The target is a porin family protein from Rhodobacterales.

Target sequence: MASKLLPALFLTVCLPVAAAAQDARSWAGPYVGLQYAIGNGAQSYGAGSDYDLEGTGVGLYGGYLWAHGAWAFGAELAYARTDYVEVDPATGESFSDYVFTYTVDLKARVGYAVGPALIYGVLGYGHSEYEDGAPEDLFHINAPIYGLGVDYMVSDRFVVGLEVLRRDLDADSRFTADLTTVTLRAALRF

Starting minibinder: DDTREFAELLLELFESFAENDDPSDAFRSVAEKLEERAEDFEDDDDRDAVLLLKDAFKAAASSQ

Predicted complex (target, then binder):
């Protein structure tokens, strides 16, 4: 029963968008912008030691989109300084020395233009740095990232957007982490 | 070709951002690079966009 409802719901959502002729040409080209992210997640050390992750990130991003019909696709790089820290879920205490200090993301984007908006999916790879208790104890984690977003063309050059990303941060057999970010972004198109 | 100059600019902005751990200093360094490279863009509209972006990063630096 549920499997039949999912395809029908998916088709229903897609039909109005497909019926409206759209053009993504205004999205084509290079862009550079600022990003601000809020992140929440979970972290596990294997043997039942679990922590929350929470914090923010600020940075820049830039990329290039190509258009074909109503579709836009391209590549993007994003770089953020972050403070996603470990938090004790029972007490709410933050452990600022256990922290993801930056992320660098390479993204592929595929989106569909609806009026002044571009609704897109993203898939990519993120590089992050994790400080494990001391500044000299740094770990670098490469992880897949994926998500959805929407960009809105405020003017011919000015774009604002909202993006939700998931990061599956697995360092080794004992350390796993998940992080979900909601990012507000703003860019200029060239 | 502004496409090549955009790619070079983007990499330099990331490099400037990476040189500073503090977000305010990182954004300020990016703004300085944007101002430095603005004259490399031949298209007046592109150069104006670079300078507007510089102002945005300066504002972001001050809000940290």
């Amino acid at each position: 029963m549920a499997s039949k409802l999912l395809p029908a719901l998916f088709l229903t959502v897609c039909l109005p968008v497909a019926a409206a002729a759209q053009d993504a040409r205004s999205w084509a080209g290079p862009y550079v912008g600022l990003q601000y992210a809020i992140g929440n997640g979970a972290q596990s050390y294997g043997a039942g030691s679990d922590y929350d992750l929470e914090g923010t990130g600020v940075g820049l991003y830039g990329g290039y989109l190509w258009a074909h019909g109503a579709w836009a696709f391209g590549a993007e790089l994003a770089y953020a300084r972050t403070d996603y820290v470990e938090v004790d879920p029972a007490t709410g205490e933050s452990f600022s020395d256990y922290v993801f200090t930056y992320t660098v993301d390479l993204k592929a984007r595929v989106g569909y233009a609806v009026g002044p908006a571009l609704i897109y999916g993203v898939l990519g790879y993120g590089h992050s740095e994790y400080e494990d208790g001391a500044p000299e104890d740094l770990f670098h984690i490469n992880a897949p990232i994926y998500g959805l977003g929407v960009d809105y063309m405020v003017s011919d050059r000015f774009v604002v957007g909202l993006e939700v990303l998931r990061r599956d941060l697995d360092a080794d057999s004992r350390f796993t982490a998940d992080l979900t970010t909601v990012t507000l972004r703003a860019a200029l198109r060239f | 070709d502004d496409t090549r100059e955009f790619a070079e600019l983007l990499l330099e902005l990331f490099e400037s951002f990476a040189e500073n751990d503090d977000p305010s200093d990182a954004f300020r360094s990016v703004a300085e690079k944007l101002e430095e490279r603005a004259e490399d863009f031949e298209d007046d509209d592109d150069r104006d966009a670079v300078l507007l972006l510089k102002d945005a990063f300066k504002a972001a630096a001050s809000s940290q």

All structures and binding effects described here come from computation, and none is an experimental measurement.

## Step 1: Positions 13 and 21

L13I+D21Y is predicted to be very harmful. In the starting design, Leu13 only grazes the target's Val32 and Leu60, while Asp21 forms a salt bridge with the target's Arg81. The variant has no reliable modelled pose. Tyrosine cannot supply the negative charge, and β-branched isoleucine suits a helix less well than leucine, so either could be responsible.

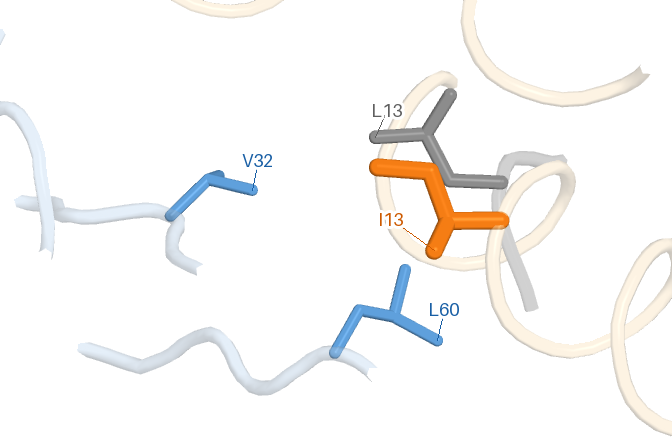
L13I is overlaid on the earlier pose near Val32 and Leu60, with the old side chain gray, the new one orange and target residues blue. Only one of the repeated predictions is pictured each time, with dashes for its possible hydrogen bonds; the discussion ignores those that don't recur across predictions.

## Step 2: Positions 6 and 27

The calculation strongly disfavors F6T+F27L and finds no dependable binding arrangement. The binder's Phe6 lies against target residues Pro30, Tyr31, Val32 and Phe190, and its Phe27 against Leu34, Val58 and Gly59. Smaller side chains probably leave these nonpolar patches poorly covered.

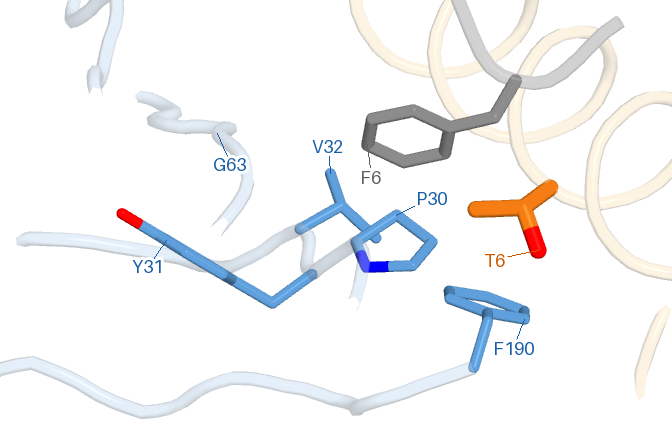
F6T is shown with target residues Pro30, Tyr31, Val32 and Phe190.

## Step 3: Positions 10 and 14

L10M+F14Y is predicted to destabilize the complex severely, leaving its geometry uncertain. The binder's Leu10 rests on target Gly62, and its Phe14 on Leu60, Leu77, Ala78 and Tyr79. Methionine adds flexibility, and tyrosine may bury a hydroxyl without a partner, but their effects cannot be separated.

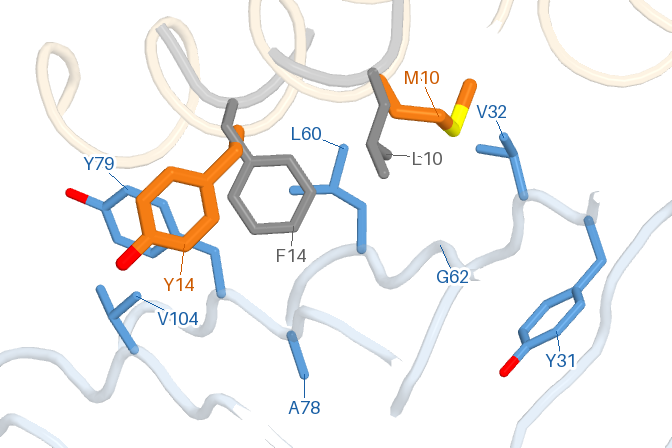
L10M+F14Y is overlaid on the earlier pose near target Leu60, Gly62, Ala78 and Tyr79.

## Step 4: Positions 13 and 18

L13F+A18F is strongly disfavored by the calculation. The binder's Ala18 sits against target Tyr79 and hydrogen-bonds through its backbone to Arg81. A ring here, or in place of the marginal Leu13, may crowd the interface, though there is no trustworthy pose to confirm it.

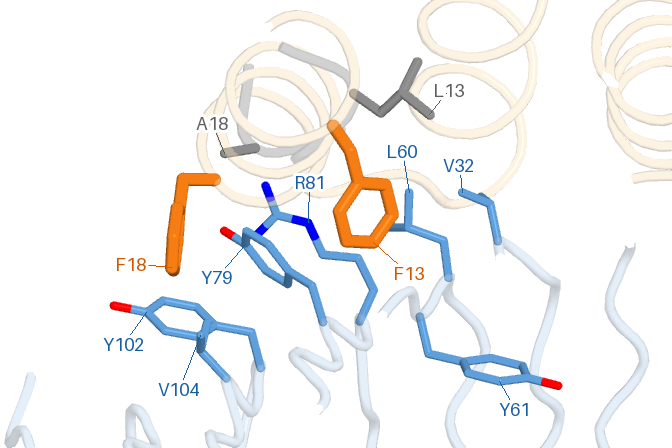
L13F+A18F is overlaid on the earlier pose near target Val32, Leu60, Tyr79 and Arg81.

## Step 5: Positions 14 and 21

F14I+D21Q is predicted to be very harmful, and the binder cannot be placed with confidence. Isoleucine keeps position 14 hydrophobic, while neutral glutamine cannot reproduce the salt bridge to target Arg81. Losing Asp21 is a plausible cause, shared with step 1.

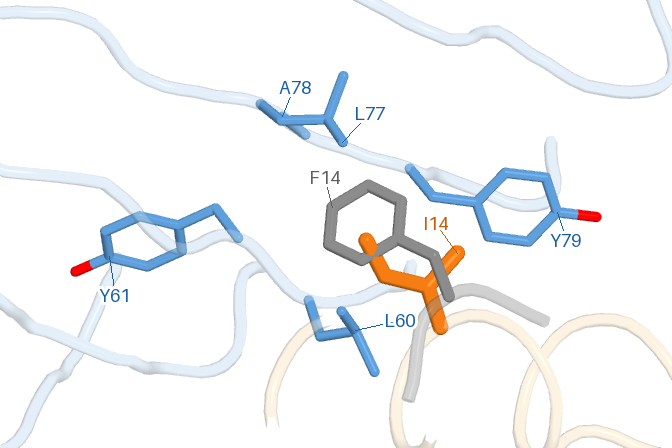
F14I is shown with target Leu60, Leu77, Ala78 and Tyr79.

## Step 6: Positions 17 and 57

With F17S+F57Y, the calculation predicts a large destabilization and no settled pose. The binder's Phe17 spans target Gly59, Leu60, Tyr79, Ala80 and Arg81, far more surface than serine could cover. Its Phe57 meets target Leu34 and Leu60, where an added hydroxyl may also be costly.

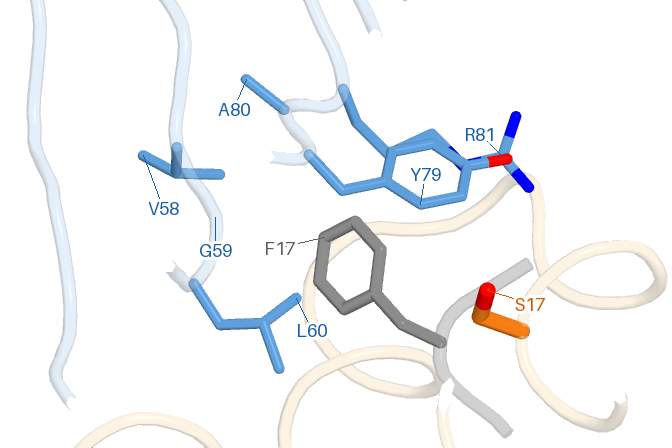
F17S is overlaid on the earlier pose near target Gly59, Leu60, Tyr79 and Arg81.

## Step 7: Positions 27 and 50

F27T+V50I is heavily disfavored by the calculation, which yields no credible complex. Isoleucine modestly enlarges the binder's Val50, which touches target Phe190. Threonine removes the ring over target Gly59. Glycine leaves the strand backbone exposed, so a broad, flat side chain probably covers it best.

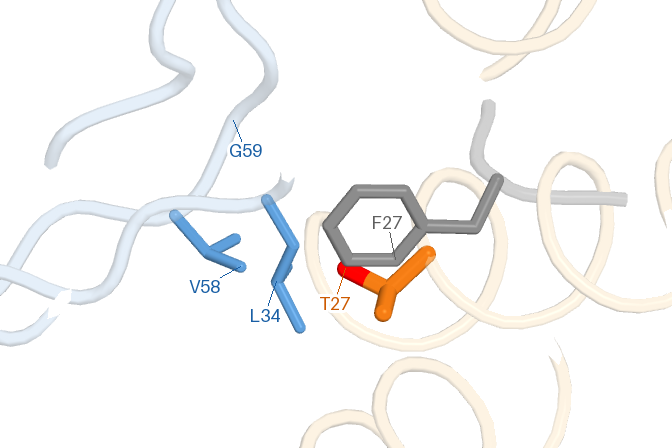
F27T is shown with target Leu34, Val58 and Gly59.

## Step 8: Positions 27 and 52

F27Y+L52E is predicted to stabilize the complex. The binder's Tyr27 keeps the contacts with target Leu34, Val58 and Gly59 and adds hydrogen bonding to the backbone of Gln35 and Gly59. Glu52 retains little of leucine's contact with target Leu188, and the binder's Ala60 leaves Leu34. The hydrogen bonding is the likelier benefit, although it is not tested alone. Both substitutions enter the working design.

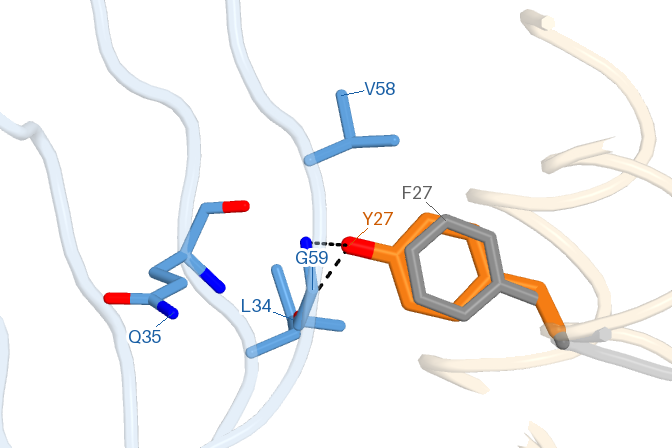
F27Y is shown with target Leu34, Gln35, Val58 and Gly59.

## Step 9: Positions 21 and 57

The calculation marks D21E+F57A as very harmful and gives no reliable pose. Glutamate keeps the charge that pairs with target Arg81, but its extra length may misplace it. Alanine removes the ring that covers target Leu34 and Leu60, which could be enough by itself.

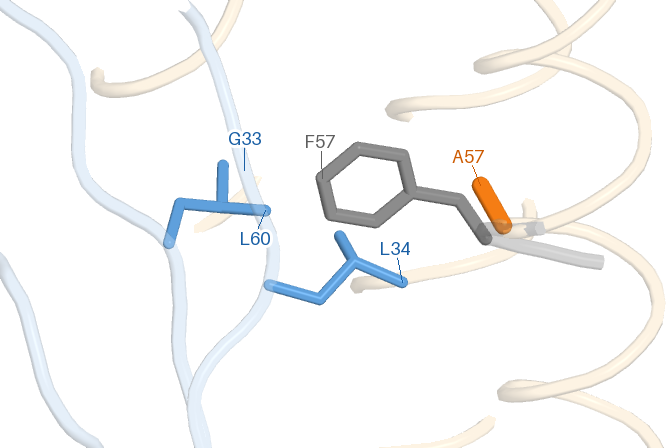
F57A is shown with target Gly33, Leu34 and Leu60.

## Step 10: Positions 18 and 46

A18P+D46L is predicted to destabilize the complex greatly, with no convincing placement of the binder. Proline may distort the end of the first helix, where the backbone bonds to target Arg81. Leucine cannot maintain Asp46's salt bridge to target Arg157.

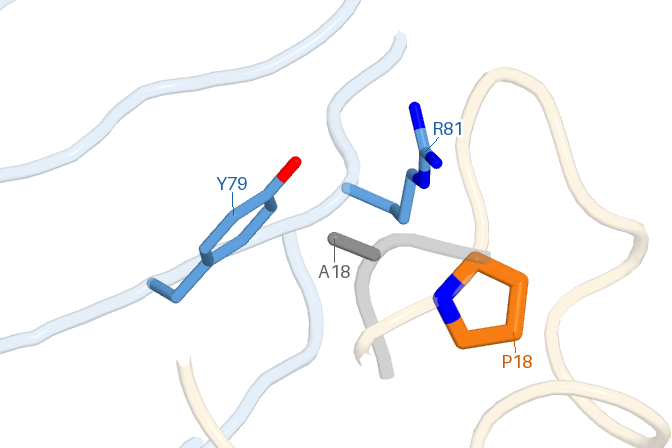
A18P is overlaid on the earlier pose near target Tyr79 and Arg81.

## Step 11: Positions 3 and 64

T3N+Q64L is favored by the calculation. The binder's Thr3 has no consistent target contact, and Asn3 only brushes target Tyr64. At the binder's C terminus, Gln64 grazes target Val58, whereas Leu64 settles against it. This nonpolar match may explain the gain, despite the binder's Leu53 losing contact with target Phe190. Both substitutions are kept.

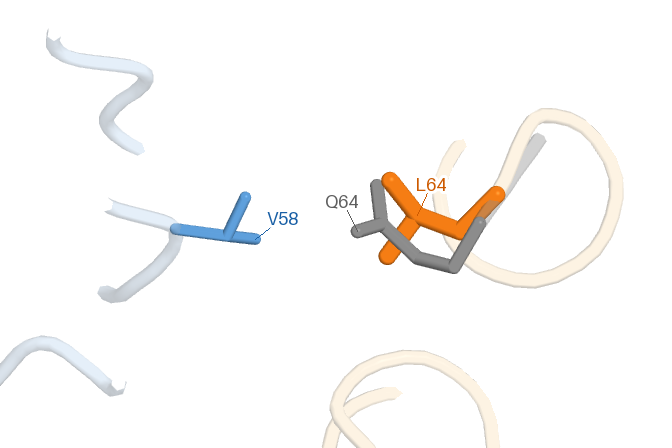
Q64L is shown with target Val58.

## Step 12: Positions 13 and 18

L13Y+A18G is predicted to be very harmful. The binder's Tyr13 only skims target Leu60 and loses leucine's slight contact with Val32. Gly18 keeps the backbone hydrogen bond to target Arg81 but no longer rests on Tyr79, and the binder's Phe17 leaves Ala80. Alanine's methyl group may matter both for packing and for holding the helix together.

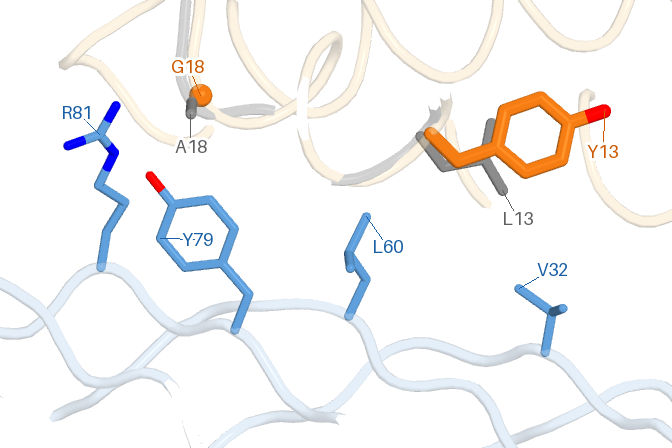
L13Y+A18G is shown with target Val32, Leu60, Tyr79 and Arg81.

## Step 13: Positions 10 and 49

The calculation predicts that L10F+A49T is helpful. Where the binder's Leu10 meets target Gly62, Phe10 reaches Pro30 and Val32. Ala49 simply lies against target Arg157 and Phe190, whereas Thr49 hydrogen-bonds to Arg157 and touches Leu188 and Phe190.

The binder's Phe6, Asp46 and Leu53 also gain contact with target Phe190, while Phe6 leaves Tyr31, Val32 and Gly63. Better packing and the new hydrogen bond may both contribute, and the pair joins the working design.

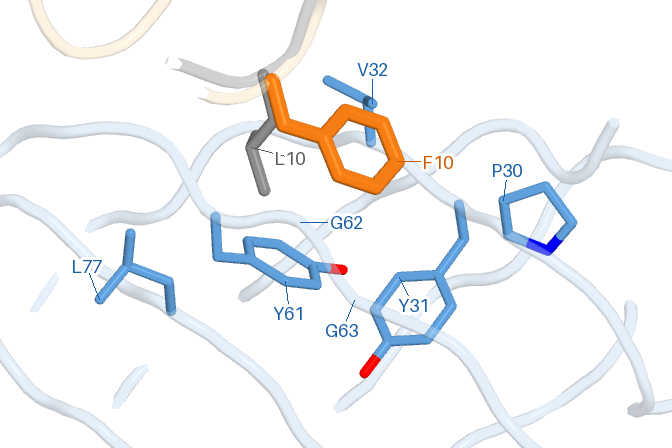
L10F is shown with target Pro30, Val32 and Gly62.

## Step 14: Positions 14 and 46

F14I+D46R is predicted to be harmless, with no clear gain, and is not kept. The binder's Ile14 holds target Leu60, Leu77 and Tyr79 but gives up Tyr61 and Ala78. Asp46 by now rests on target Phe190 without its salt bridge, and Arg46 only brushes Pro30 and Phe190. Elsewhere, the binder's Phe6 regains Tyr31 and Val32 while its Phe17 leaves Ala80. This tolerance of Ile14 points toward D21Q as the problem in step 5, although the background differs.

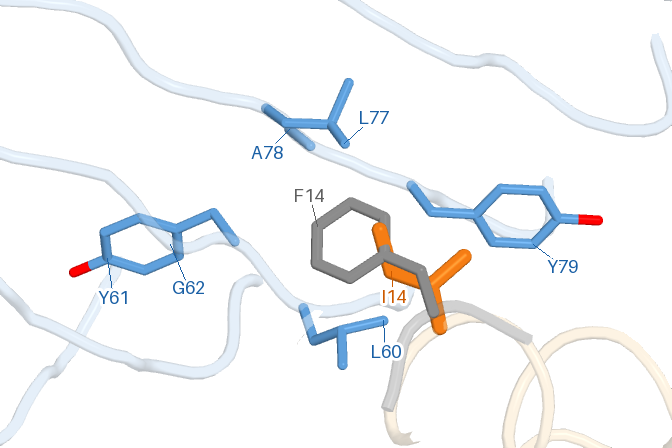
F14I is shown with target Leu60, Tyr61, Leu77, Ala78 and Tyr79.

## Step 15: Positions 17 and 56

F17Y+A56M is neither favored nor disfavored by the calculation. The binder's Tyr17 keeps most of phenylalanine's contacts, losing target Ala80 but hydrogen-bonding to the backbone of Val58. Met56 presses on target Leu34, which alanine hardly reaches. The binder's Phe6 gains Val32, and its Thr49 loses Leu188. Gains and losses may cancel, and the working design stays the same.

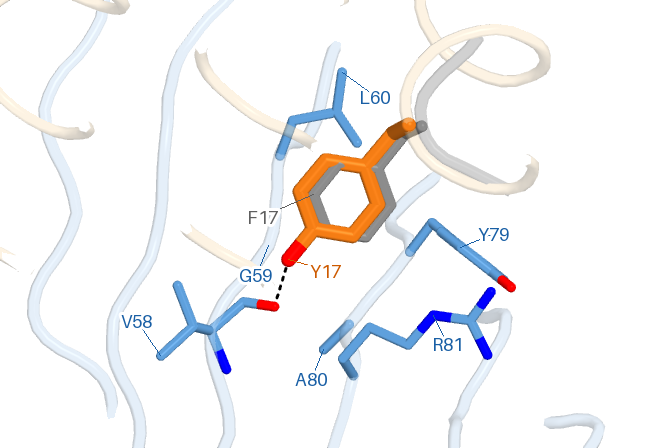
F17Y is shown with target Val58, Gly59, Leu60, Tyr79, Ala80 and Arg81.

## Step 16: Positions 20 and 56

N20E+A56M leaves predicted stability about the same and is set aside. The binder's Glu20, like Asn20, bonds to target Arg81 through its backbone, which needs no particular side chain. Met56 now meets target Phe158, Ala186 and Leu188, and the binder's Phe17 leaves Ala80. Methionine's changing partners suggest that it has no well-defined pocket.

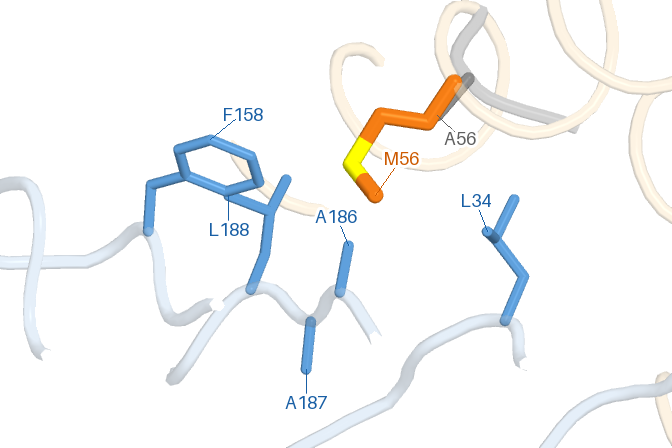
A56M is shown with target Leu34, Phe158, Ala186 and Leu188.

## Step 17: Positions 17 and 49

The calculation strongly disfavors F17V+T49V, and no dependable pose emerges. At binder position 17, valine probably covers too little of the surface between target Gly59 and Arg81. At position 49, it keeps threonine's shape but lacks a hydroxyl for target Arg157. Either loss could matter.

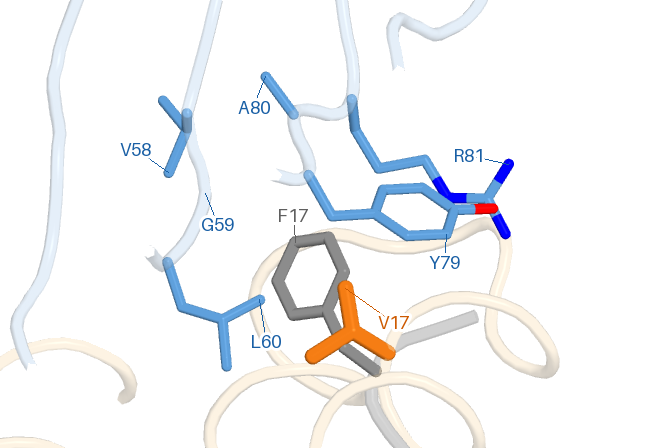
F17V is overlaid on the earlier pose near target Gly59, Leu60, Tyr79 and Arg81.

## Step 18: Positions 9 and 14

L9F+F14I is predicted to stabilize the complex, and both substitutions are kept. The binder's Leu9 grazes target Phe190, and Phe9 lightly touches Val32 as well. Ile14 again holds target Leu60, Leu77 and Tyr79 while releasing Tyr61 and Ala78. The binder's Phe6 gains Val32 and Gly63, and its Phe17 loses Ala80. The first helix may sit better, but these contacts do not clearly explain the gain.

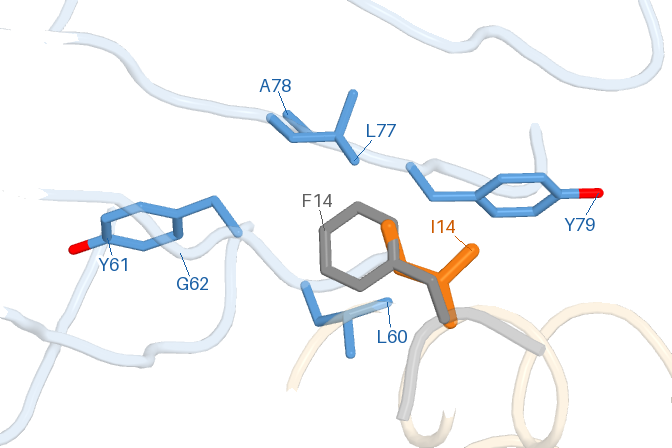
F14I is shown with target Leu60, Gly62, Leu77 and Tyr79.

## The resulting design

The best design carries T3N+L9F+L10F+F14I+F27Y+A49T+L52E+Q64L. It is predicted to bind far better than the starting design, with a confidently modelled interface.

Final sequence: DDNREFAEFFLELIESFAENDDPSDAYRSVAEKLEERAEDFEDDDDRDTVLELKDAFKAAASSL

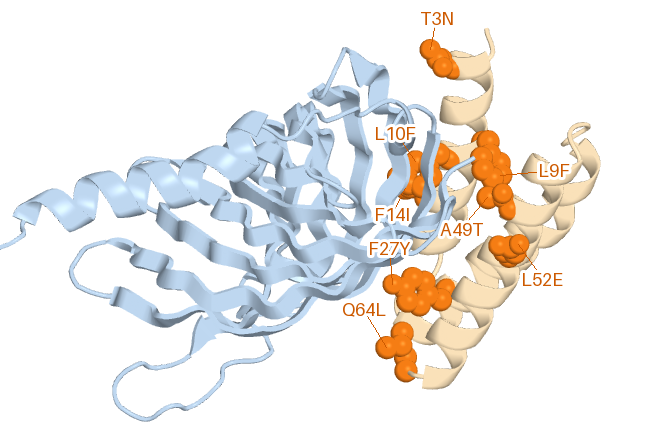
The final complex shows the target in pale blue, the binder in pale orange and the side chains that differ from the start as orange spheres.

## What this target wants

The predictions favor broad nonpolar coverage of the target's glycine-rich strands. On the binder's first helix, Phe6 covers Pro30, Val32, Gly63 and Phe190, and Phe10 extends across Val32, Leu60, Tyr61, Gly62 and Leu77. Position 14 accepts isoleucine or phenylalanine, while position 17 appears to need an aromatic ring. On the second helix, Tyr27 combines packing with hydrogen bonding to the target's backbone. On the third, Val50, Leu53 and Phe57 together cover target Val32, Leu34, Leu60, Leu188 and Phe190.

The favored polar contacts center on the target's arginines. Arg81 pairs with the binder's Asp21 and with its backbone at Ala18 and Asn20. Arg157 hydrogen-bonds to the binder's Thr49 and, in the final model, forms a salt bridge with its Glu52.

The calculations argue against shrinking the rings at binder positions 6, 17, 27 and 57, and against replacing Leu13, Ala18 or Asp21. Extra bulk at position 56 brings no evident benefit. Because every substitution comes paired with another, these preferences for individual positions remain inferences.